# Reshaping an antibody Fv against a T9SS sorting domain from Aquiflexum lacus

The target was a T9SS type A sorting domain-containing protein from Aquiflexum lacus, and the sequence used may be only one of its domains. Domains of this family mark bacterial proteins for export through the type IX secretion system.

Target sequence: REITMYRELPPGEILIYPNPGREESNILVQLSGPGKVEIRIFDATGRLVYEEKEKQEGSFVRNLDLRGLSAGMYQVIVNSGNEVMTGRLVKEE

The binder was an antibody Fv, a VH paired with a VL. Residues are numbered sequentially along each chain, not by an antibody scheme.

Starting design: VH: EVQLVESGGGLVQPGGSLRLSCATSGYTFILYRMHWMRQAPGKGLEWVAGIDPFDGSTSYADSVKGRFTISVDKSKNTLYLQMNSLRAEDTAVYYCARERHSIGSGLSKKIDVWGQGTLVTVSS VL: DIQMTQSPSSLSASVGDRVTITCRASQDISKDLNWYQQKPGKAPKLLIYYTSNLQSGVPSRFSGSGSGTDYTLTISSLQPEDFATYYCQQAYSLPITFGAGTKVEIK

A model of the two together, with the target as the first chain:
């Protein structure tokens, strides 16, 4: 079998890279099963700075352009109905 | 630097076929959704098809469903549009384009990079 | 499908004028609206995304506003290089749809 970094992520987990990110970062999501997925990202004060909702069958990726964000820490929350996955994104400079 | 370079346009008779290519470089291909757009001479912009190279999911404008096929070759970082059963109204400059998701002041899906375009002329 | 009705279809203005272009969606698009500039013989260039965010490298004389179904692009002081056609585009749902364009001619 050929394994990439994307395929080594266990179901029900996310990976955020590069982290810290400067101009961009990626959110890799390994769903445990198909479903309607909601991605929300909040800044350090709890303000929503990104939201999307899409139906997904399994693993997927989102490339994010970070140039609209202030430097700092952000909470990433991915909700697929039965499971909630979380991570931290650090924006540099 | 991000580059998108279309090729494969030309003159073709109605009912004919043509395959467009979009060679990409300067970024990680599978991380971005890609689209074909077109613009008939003297007219506005029209979306044709989209693909997510990560999982292969596709979407098509109603005007091209069943006739056009969008695809990728991930090993060559190349996007394709197979156009069959061509009609005069398919005459246009065809652009490949990259979708990006921006954050900050709200949710955004944008088309941040366009190729130079390739002309398809369908004429008897 | 979401229809984008753009007006005017064309306009002529002098250098230094304030120019306003409007775009109306057939349904609420939750500010998911982008603006593009296209010069003759060139590919479109992204100007503004998500109603009001300026793309990197775009001059500050360009601005956008709106909500719901009604959106505007404003050029605060028209320059000779702003001669172009401008398109709005909704990013709310597939199929992606564009306005018909507004051609801006410099007097």

The site lay mostly on the target's strands. It mixed acidic residues (E24, E51, E54, D65), a greasy patch (Y50, L64, L66, L69), and two arginines, R62 and R67. Y6, F60 and V61 offered a second greasy surface. The starting design met this site through its VH.

Structures and outcomes alike were computed by a structural model; they are likely, but no experiment has verified them.

## 1. VH L31->F with VH K109->L

The first mutant carried two edits. VH L31, in CDR-H1, packed against target N26 and V61. VH K109, in CDR-H3, made only slight contact with target E54. Predicted affinity for the target after L31->F and K109->L: greatly reduced. The starting design remained the best design so far. The model could not place either new side chain reliably, so no new contacts can be read. Phenylalanine is bulkier than leucine and may have fitted poorly, but the pair does not show which edit did the harm.

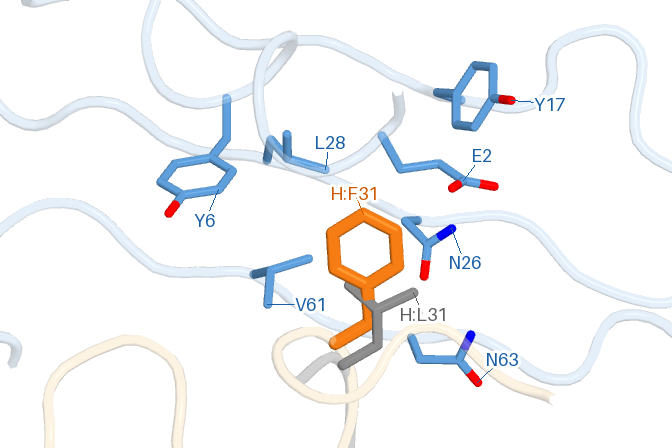
VH L31->F near target Y17, N26 and V61, with the old side chain in gray, the new one in orange and the target's residues in blue. The close-ups each come from a single predicted structure, whose polar contacts are dashed; the text follows the consensus of the predictions, so the two can differ.

## 2. VH L107->H

VH L107, in CDR-H3, packed against target Y50 and E51. The thing to know about L107->H is that it was predicted to strengthen the interaction with the target. The edit was kept, and this mutant became the best design so far. H107 lay against the same two residues, Y50 and E51, so the contacts do not explain the gain. A polar ring may simply have suited the acidic neighbourhood better than a greasy chain.

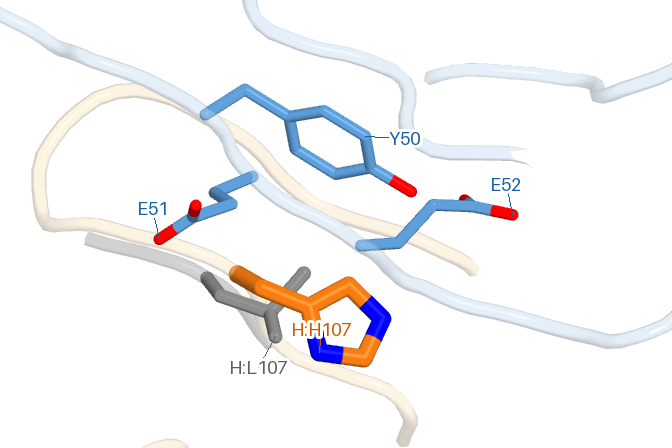
VH L107->H beside target Y50, E51 and E52.

## 3. VH L31->K

This edit returned to VH L31, still packed against target N26 and V61. The model's annotation for L31->K would read: probably a much worse binder. The edit was dropped. Again the new side chain had no trustworthy position, so its contacts are unknown. Lysine carries a charge, which was probably a poor match for greasy V61.

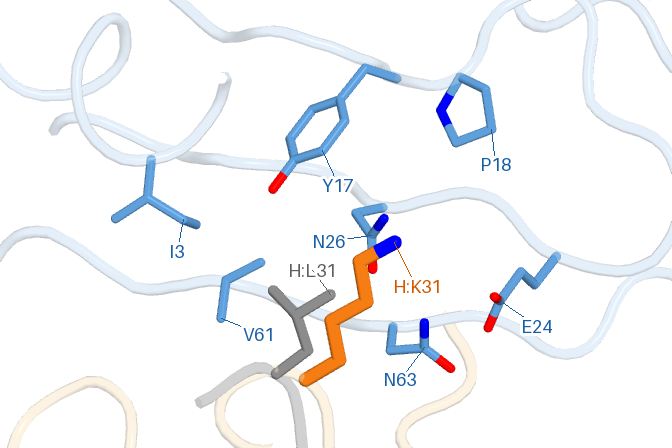
VH L31->K laid onto the earlier design's pose, near target Y17, N26 and V61.

## 4. VH L31->I

The same leucine, with the same contacts to target N26 and V61, was exchanged for its close relative isoleucine. The likely effect of L31->I, by prediction, was that binding got weaker. The edit was not carried forward. I31 kept V61 and touched N63, but no longer reached N26. Since the two residues are alike in size and greasiness, the lost N26 contact may have been part of the cost.

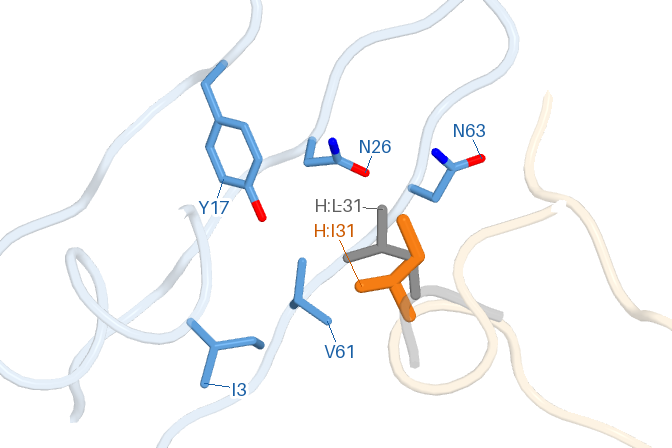
VH L31->I near target Y17, N26, V61 and N63.

## 5. VH Y32->S with VH S108->Y

VH Y32, in CDR-H1, hydrogen-bonded to target E24 and N63 and packed against N63. VH S108, in CDR-H3, had no lasting contact with the target. Predicted affinity after Y32->S and S108->Y: reduced. Neither edit was kept. S32 only grazed N63, and Y108 only grazed Y50, while VH K110 came close to target R67, which has the same charge. Serine was probably too small to replace the tyrosine's contacts, though the share of each edit is unknown.

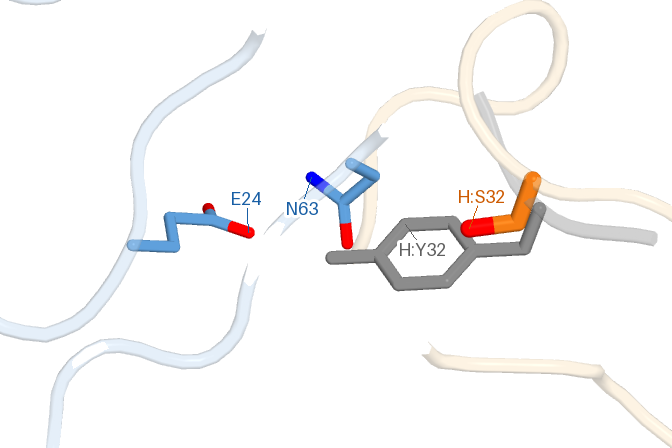
VH Y32->S near target E24 and N63.

## 6. VH H101->L

VH H101, in CDR-H3, hydrogen-bonded to target Y50 and packed against Y50 and R62. Its backbone also hydrogen-bonded to the backbone of target D65. The thing to know about H101->L is that it was predicted to weaken the interaction with the target. The best design so far did not change. L101 kept the backbone bond and the packing on Y50 and gained L64, but lost R62 and the hydrogen bond to Y50. Leucine's side chain cannot form hydrogen bonds, which probably explains part of the loss.

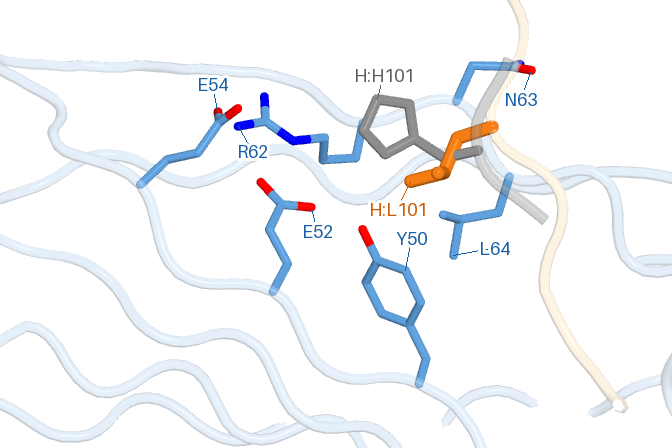
VH H101->L near target Y50, R62 and L64.

## 7. VH H101->M with VH G104->Y

Here VH H101, with the contacts just described, was edited together with VH G104, a CDR-H3 glycine whose backbone hydrogen-bonded to the backbone of target V49. Annotation for H101->M plus G104->Y, as modelled: probably a much worse binder. Both edits were discarded. Neither new residue could be placed with confidence. Tyrosine put a large side chain where glycine had none, so crowding is a plausible cause, but the two edits cannot be separated.

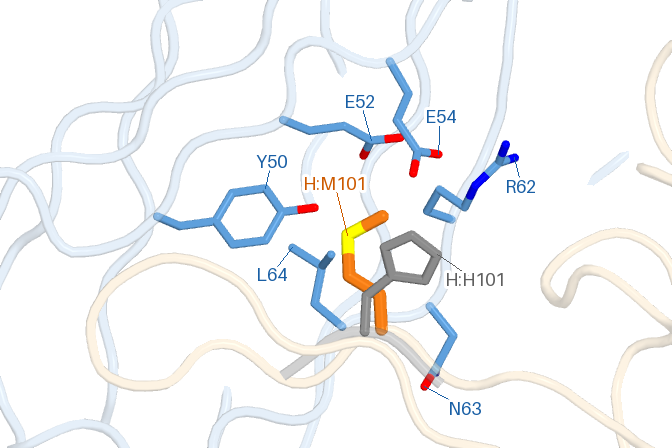
VH H101->M near target Y50, E52 and R62.

## 8. VH Y32->S with VH R100->L

VH Y32 still bonded to target E24 and N63. VH R100, in CDR-H3, formed a salt bridge with target E24, hydrogen-bonded to N63 and packed against D65, despite lying near the like-charged R67. The likely effect of Y32->S with R100->L was predicted to be weaker binding. The mutant was set aside. S32 kept a hydrogen bond to N63, and L100 touched E24, N63 and D65 without pairing with a charge. VH R98 took up a salt bridge with E24, yet VH I103 lost its contact with L66. An uncharged leucine was probably a poor partner for two acids, though Y32->S may have contributed.

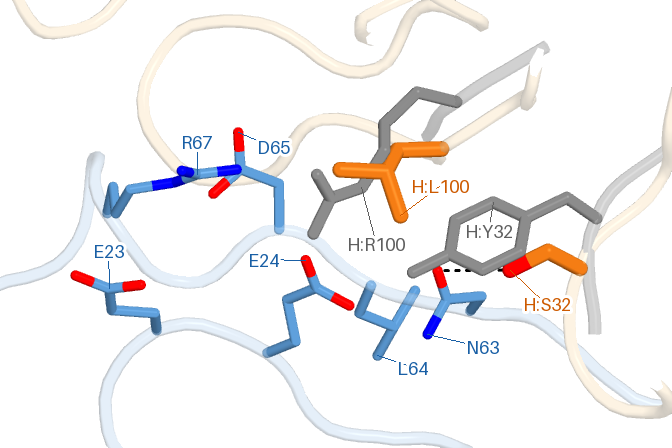
VH R100->L and VH Y32->S near target E24, N63, D65 and R67.

## 9. VH D52->Q

VH D52, in CDR-H2, made no lasting contact with the target. Predicted affinity for the target after D52->Q: improved. The edit was carried forward, joining L107->H in the best design so far. Q52 hydrogen-bonded to target Q56 and R62. The longer, uncharged side chain probably suited this polar spot by offering hydrogen bonds that the aspartate had not made.

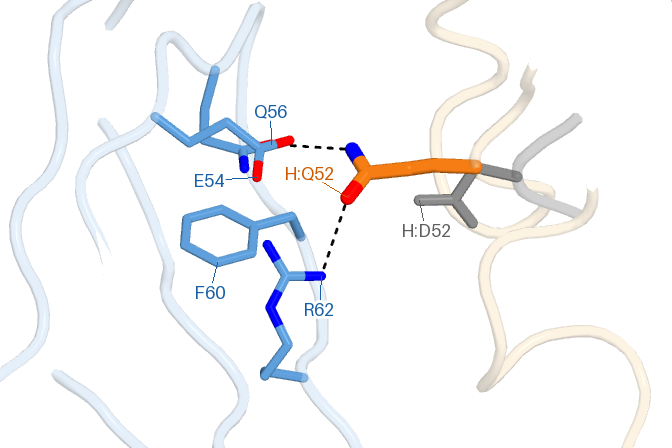
VH D52->Q near target E54, Q56 and R62.

## 10. VH L31->N with VH Q52->D

This mutant changed VH L31, packed against target N26 and V61, and returned VH Q52, bonded to target Q56 and R62, to aspartate. The thing to know about L31->N with Q52->D is that the pair was predicted to weaken the interaction with the target. Q52 stayed in the best design so far, as did L31. N31 kept N26 and V61 and added a hydrogen bond to Y17, and VH F54 gained L28. D52, however, only brushed F60 and V61. The loss of Q52's hydrogen bonds probably outweighed what was gained.

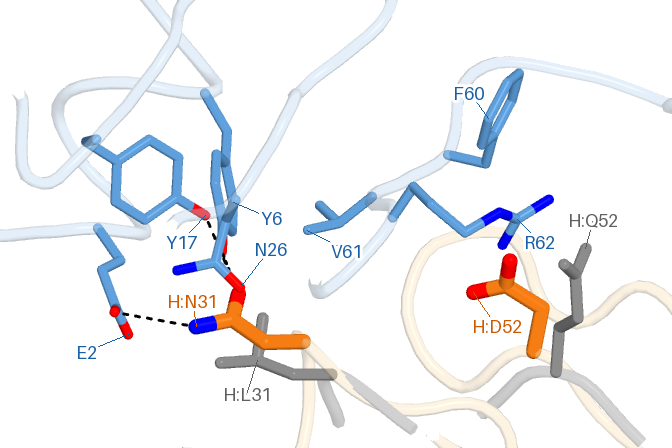
VH L31->N and VH Q52->D near target Y17, N26, V61 and R62.

## 11. VH R33->L with VH R100->A

VH R33, in CDR-H1, formed a salt bridge with target E54 while sitting near like-charged R62. VH R100 paired with target E24 and packed against D65. The annotation for R33->L plus R100->A, on the model's evidence: probably a much worse binder. Both arginines were retained. L33 made slight contact with R62, and A100 had no lasting contact, while F54 picked up L28. Removing two positive charges from an acidic surface probably cost both salt bridges, but the share of each is unknown.

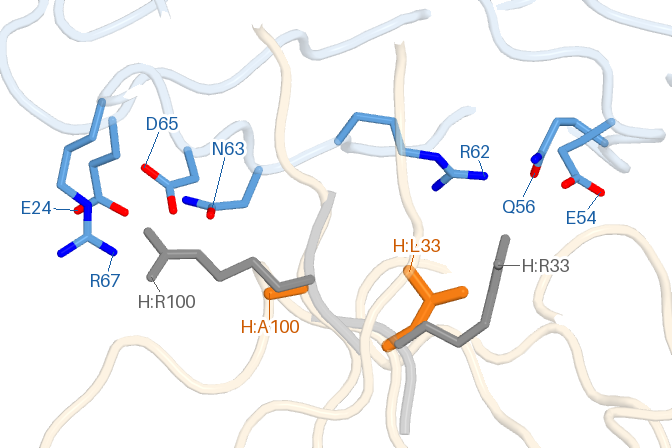
VH R33->L and VH R100->A near target E24, E54 and D65.

## 12. VH T28->A with VH F54->W

VH T28, in CDR-H1, had no lasting contact with the target. VH F54, in CDR-H2, packed against target Y6, S59, F60 and V61. The likely effect of T28->A with F54->W was that binding got much weaker, according to the prediction. The best design so far stood. Neither new side chain had a dependable position. Tryptophan is larger than phenylalanine and may not have fitted among those residues, though the pair leaves this unproven.

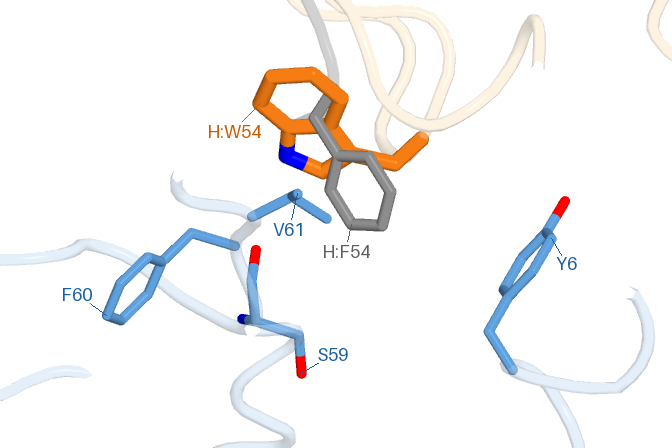
VH F54->W near target Y6, S59, F60 and V61.

## 13. VH L31->V with VH D55->L

VH L31 packed against target N26 and V61, and VH D55, in CDR-H2, lightly touched target E57, G58 and S59. Predicted affinity after L31->V and D55->L: greatly reduced. Neither edit was adopted. V31 kept both of the leucine's contacts, and L55 packed against S59 and F60. But VH Q52 lost its hydrogen bonds to Q56 and R62, and F54 lost F60. The greasy L55 may have disturbed this polar stretch, although the edits were not tested apart.

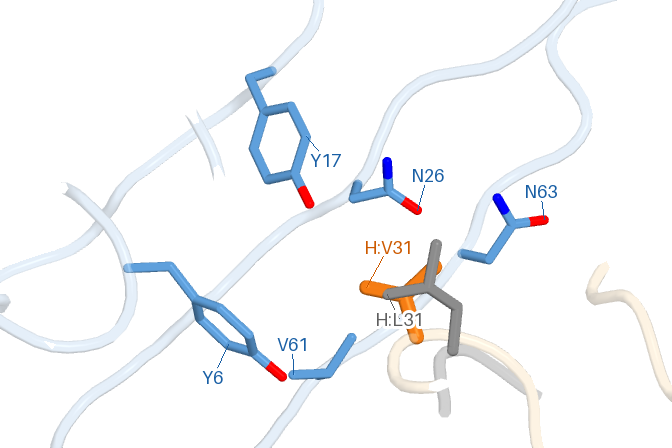
VH L31->V near target Y17, N26 and V61.

## 14. VH L31->P with VH R100->K

VH L31 held its usual place against target N26 and V61, and VH R100 its salt bridge with E24 and packing on D65. The thing to know about L31->P with R100->K is that the pair was predicted to weaken the interaction with the target. The mutant was not kept. P31 touched N26, V61 and N63, and F54 gained L28. K100 still packed against D65 near R67 but no longer paired with E24. Keeping the positive charge was evidently not enough to keep that salt bridge, which may account for some of the loss.

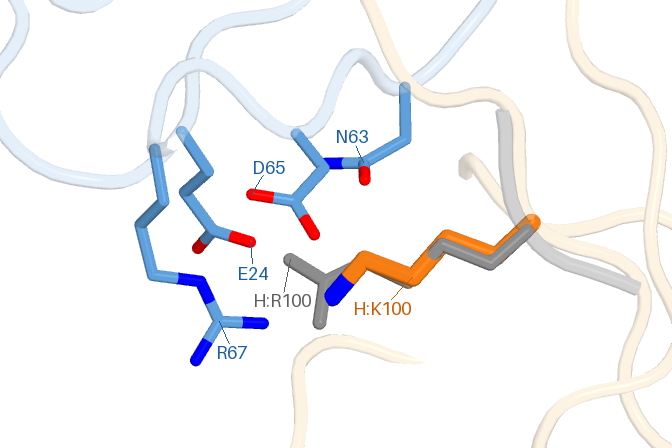
VH R100->K near target E24, D65 and R67.

## 15. VH R33->Y with VH F54->V

VH R33 paired with target E54, and VH F54 packed against target Y6, S59, F60 and V61. The model's annotation of R33->Y plus F54->V: probably a much worse binder. Both original residues stayed. Y33 had no lasting contact, and V54 kept Y6, F60 and V61 but lost S59. Q52 packed against F60 but lost its bond to Q56, while H101 gained a backbone-to-backbone bond with N63. Tyrosine has no positive charge to offer E54, a likely part of the problem, though the smaller V54 may have added to it.

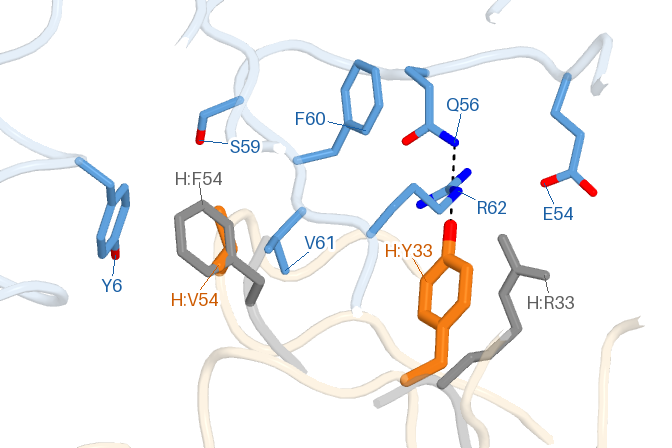
VH R33->Y and VH F54->V near target Y6, E54, F60 and V61.

## 16. VH L31->N with VL D32->Y

VH L31 packed against target N26 and V61. VL D32, in CDR-L1, had no lasting contact with the target. The likely effect of L31->N with VL D32->Y was predicted to be stronger binding. Both edits entered the best design so far, alongside H107 and Q52. N31 kept N26 and V61 and hydrogen-bonded to Y17. VL Y32 lightly touched E51, VH F54 reached L28, and VH D55 packed against S59. Asparagine's polarity probably helped at Y17, but the VL edit may share the credit.

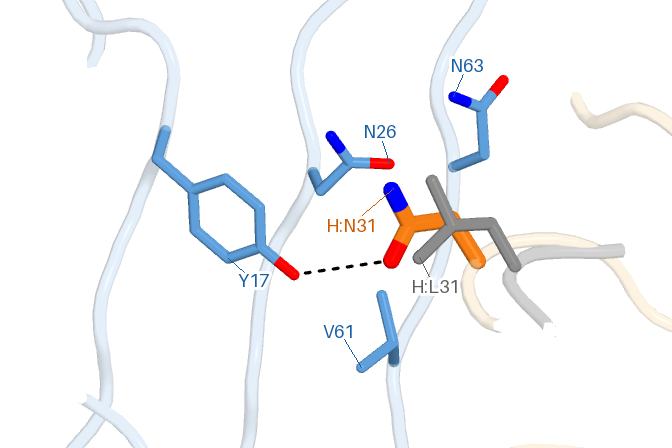
VH L31->N near target Y17, N26 and V61.

## 17. VH H107->Y with VH S108->G

VH H107 now packed against target V49 and Y50, and VH S108 beside it had no lasting contact. Predicted affinity for the target after H107->Y and S108->G: improved. Both edits were carried forward. Y107 packed against Y50, and its side chain hydrogen-bonded to the backbone of E51; G108 touched nothing lastingly. N31 added a bond to N26, S102 packed against D65, and the backbone of S105 bonded to that of G68. In exchange, H101 lost a hydrogen bond to E52 and K110 its salt bridge with D65. Tyrosine's larger aromatic ring probably suited Y50, though the glycine's part is unresolved.

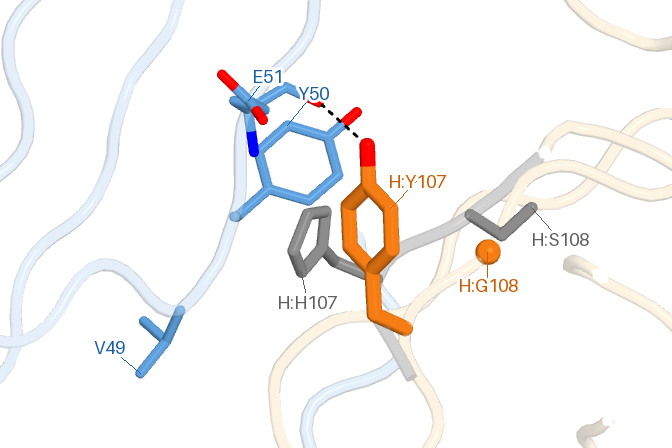
VH H107->Y and VH S108->G near target V49, Y50 and E51.

## 18. VH I103->V

VH I103, in CDR-H3, packed against target I41, V49, Y50, L66 and L69, and its backbone hydrogen-bonded to that of D65. The thing to know about I103->V is that it was predicted to leave the interaction with the target about as it was. The isoleucine was kept. V103 held V49, Y50, L69 and the backbone bond, traded I41 and L66 for L64, and left H101 bonded to E52 again. S102 lost D65, and S105 lost its bonds to G68. Valine is only slightly smaller and just as greasy, which probably explains the small net effect.

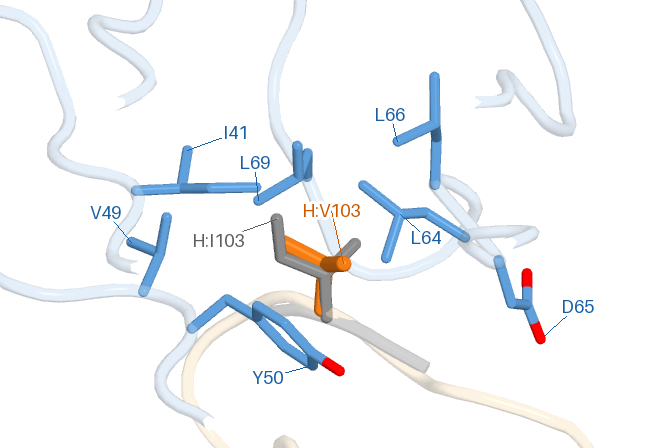
VH I103->V near target V49, Y50, L64 and L69.

## The resulting design

The overall best was the mutant with VH L31->N, D52->Q, L107->Y and S108->G, and VL D32->Y. It was predicted to bind far better than the starting design.

Final design: VH: EVQLVESGGGLVQPGGSLRLSCATSGYTFINYRMHWMRQAPGKGLEWVAGIQPFDGSTSYADSVKGRFTISVDKSKNTLYLQMNSLRAEDTAVYYCARERHSIGSGYGKKIDVWGQGTLVTVSS VL: DIQMTQSPSSLSASVGDRVTITCRASQDISKYLNWYQQKPGKAPKLLIYYTSNLQSGVPSRFSGSGSGTDYTLTISSLQPEDFATYYCQQAYSLPITFGAGTKVEIK

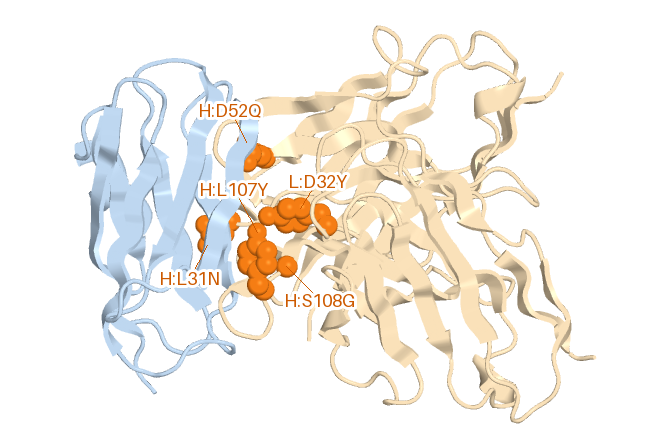
The whole final complex, with the target in pale blue, the binder in pale orange and the side chains that differ from the start as orange spheres.

## What this target wants from a binder

The predictions favor a VH-led interface. In CDR-H1, position 31 favors a small polar residue that can reach target Y17 and N26. Lysine and isoleucine each fared worse alone there; phenylalanine, valine and proline fared worse only in pairs. Y32 and R33 look worth keeping, for N63 and E24 and for E54 respectively, although their replacements were never tested alone.

In CDR-H2, position 52 favors an uncharged hydrogen-bonding side chain such as glutamine near Q56. Position 54 appears to want phenylalanine against Y6, F60 and V61: both a larger and a smaller replacement came with heavy predicted losses, each in a pair. A greasy residue at 55 is a doubtful choice for the same reason.

In CDR-H3, H101 serves Y50 better than leucine does, and position 103 needs a greasy side chain, with isoleucine and valine about equal. Position 107 favors a ring that can also be polar: histidine improved on leucine alone, and tyrosine, paired with S108->G, improved on histidine. R100 is best left as arginine beside D65, since leucine, alanine and lysine all appeared in weaker pairs. Its salt bridge with E24 was absent from the final design, however, so that bond cannot be its whole value.

The predictions advise against stripping positive charge from the surface facing E24, E54 and D65, placing a charge at 31, or adding bulk at G104, the last known only from a pair.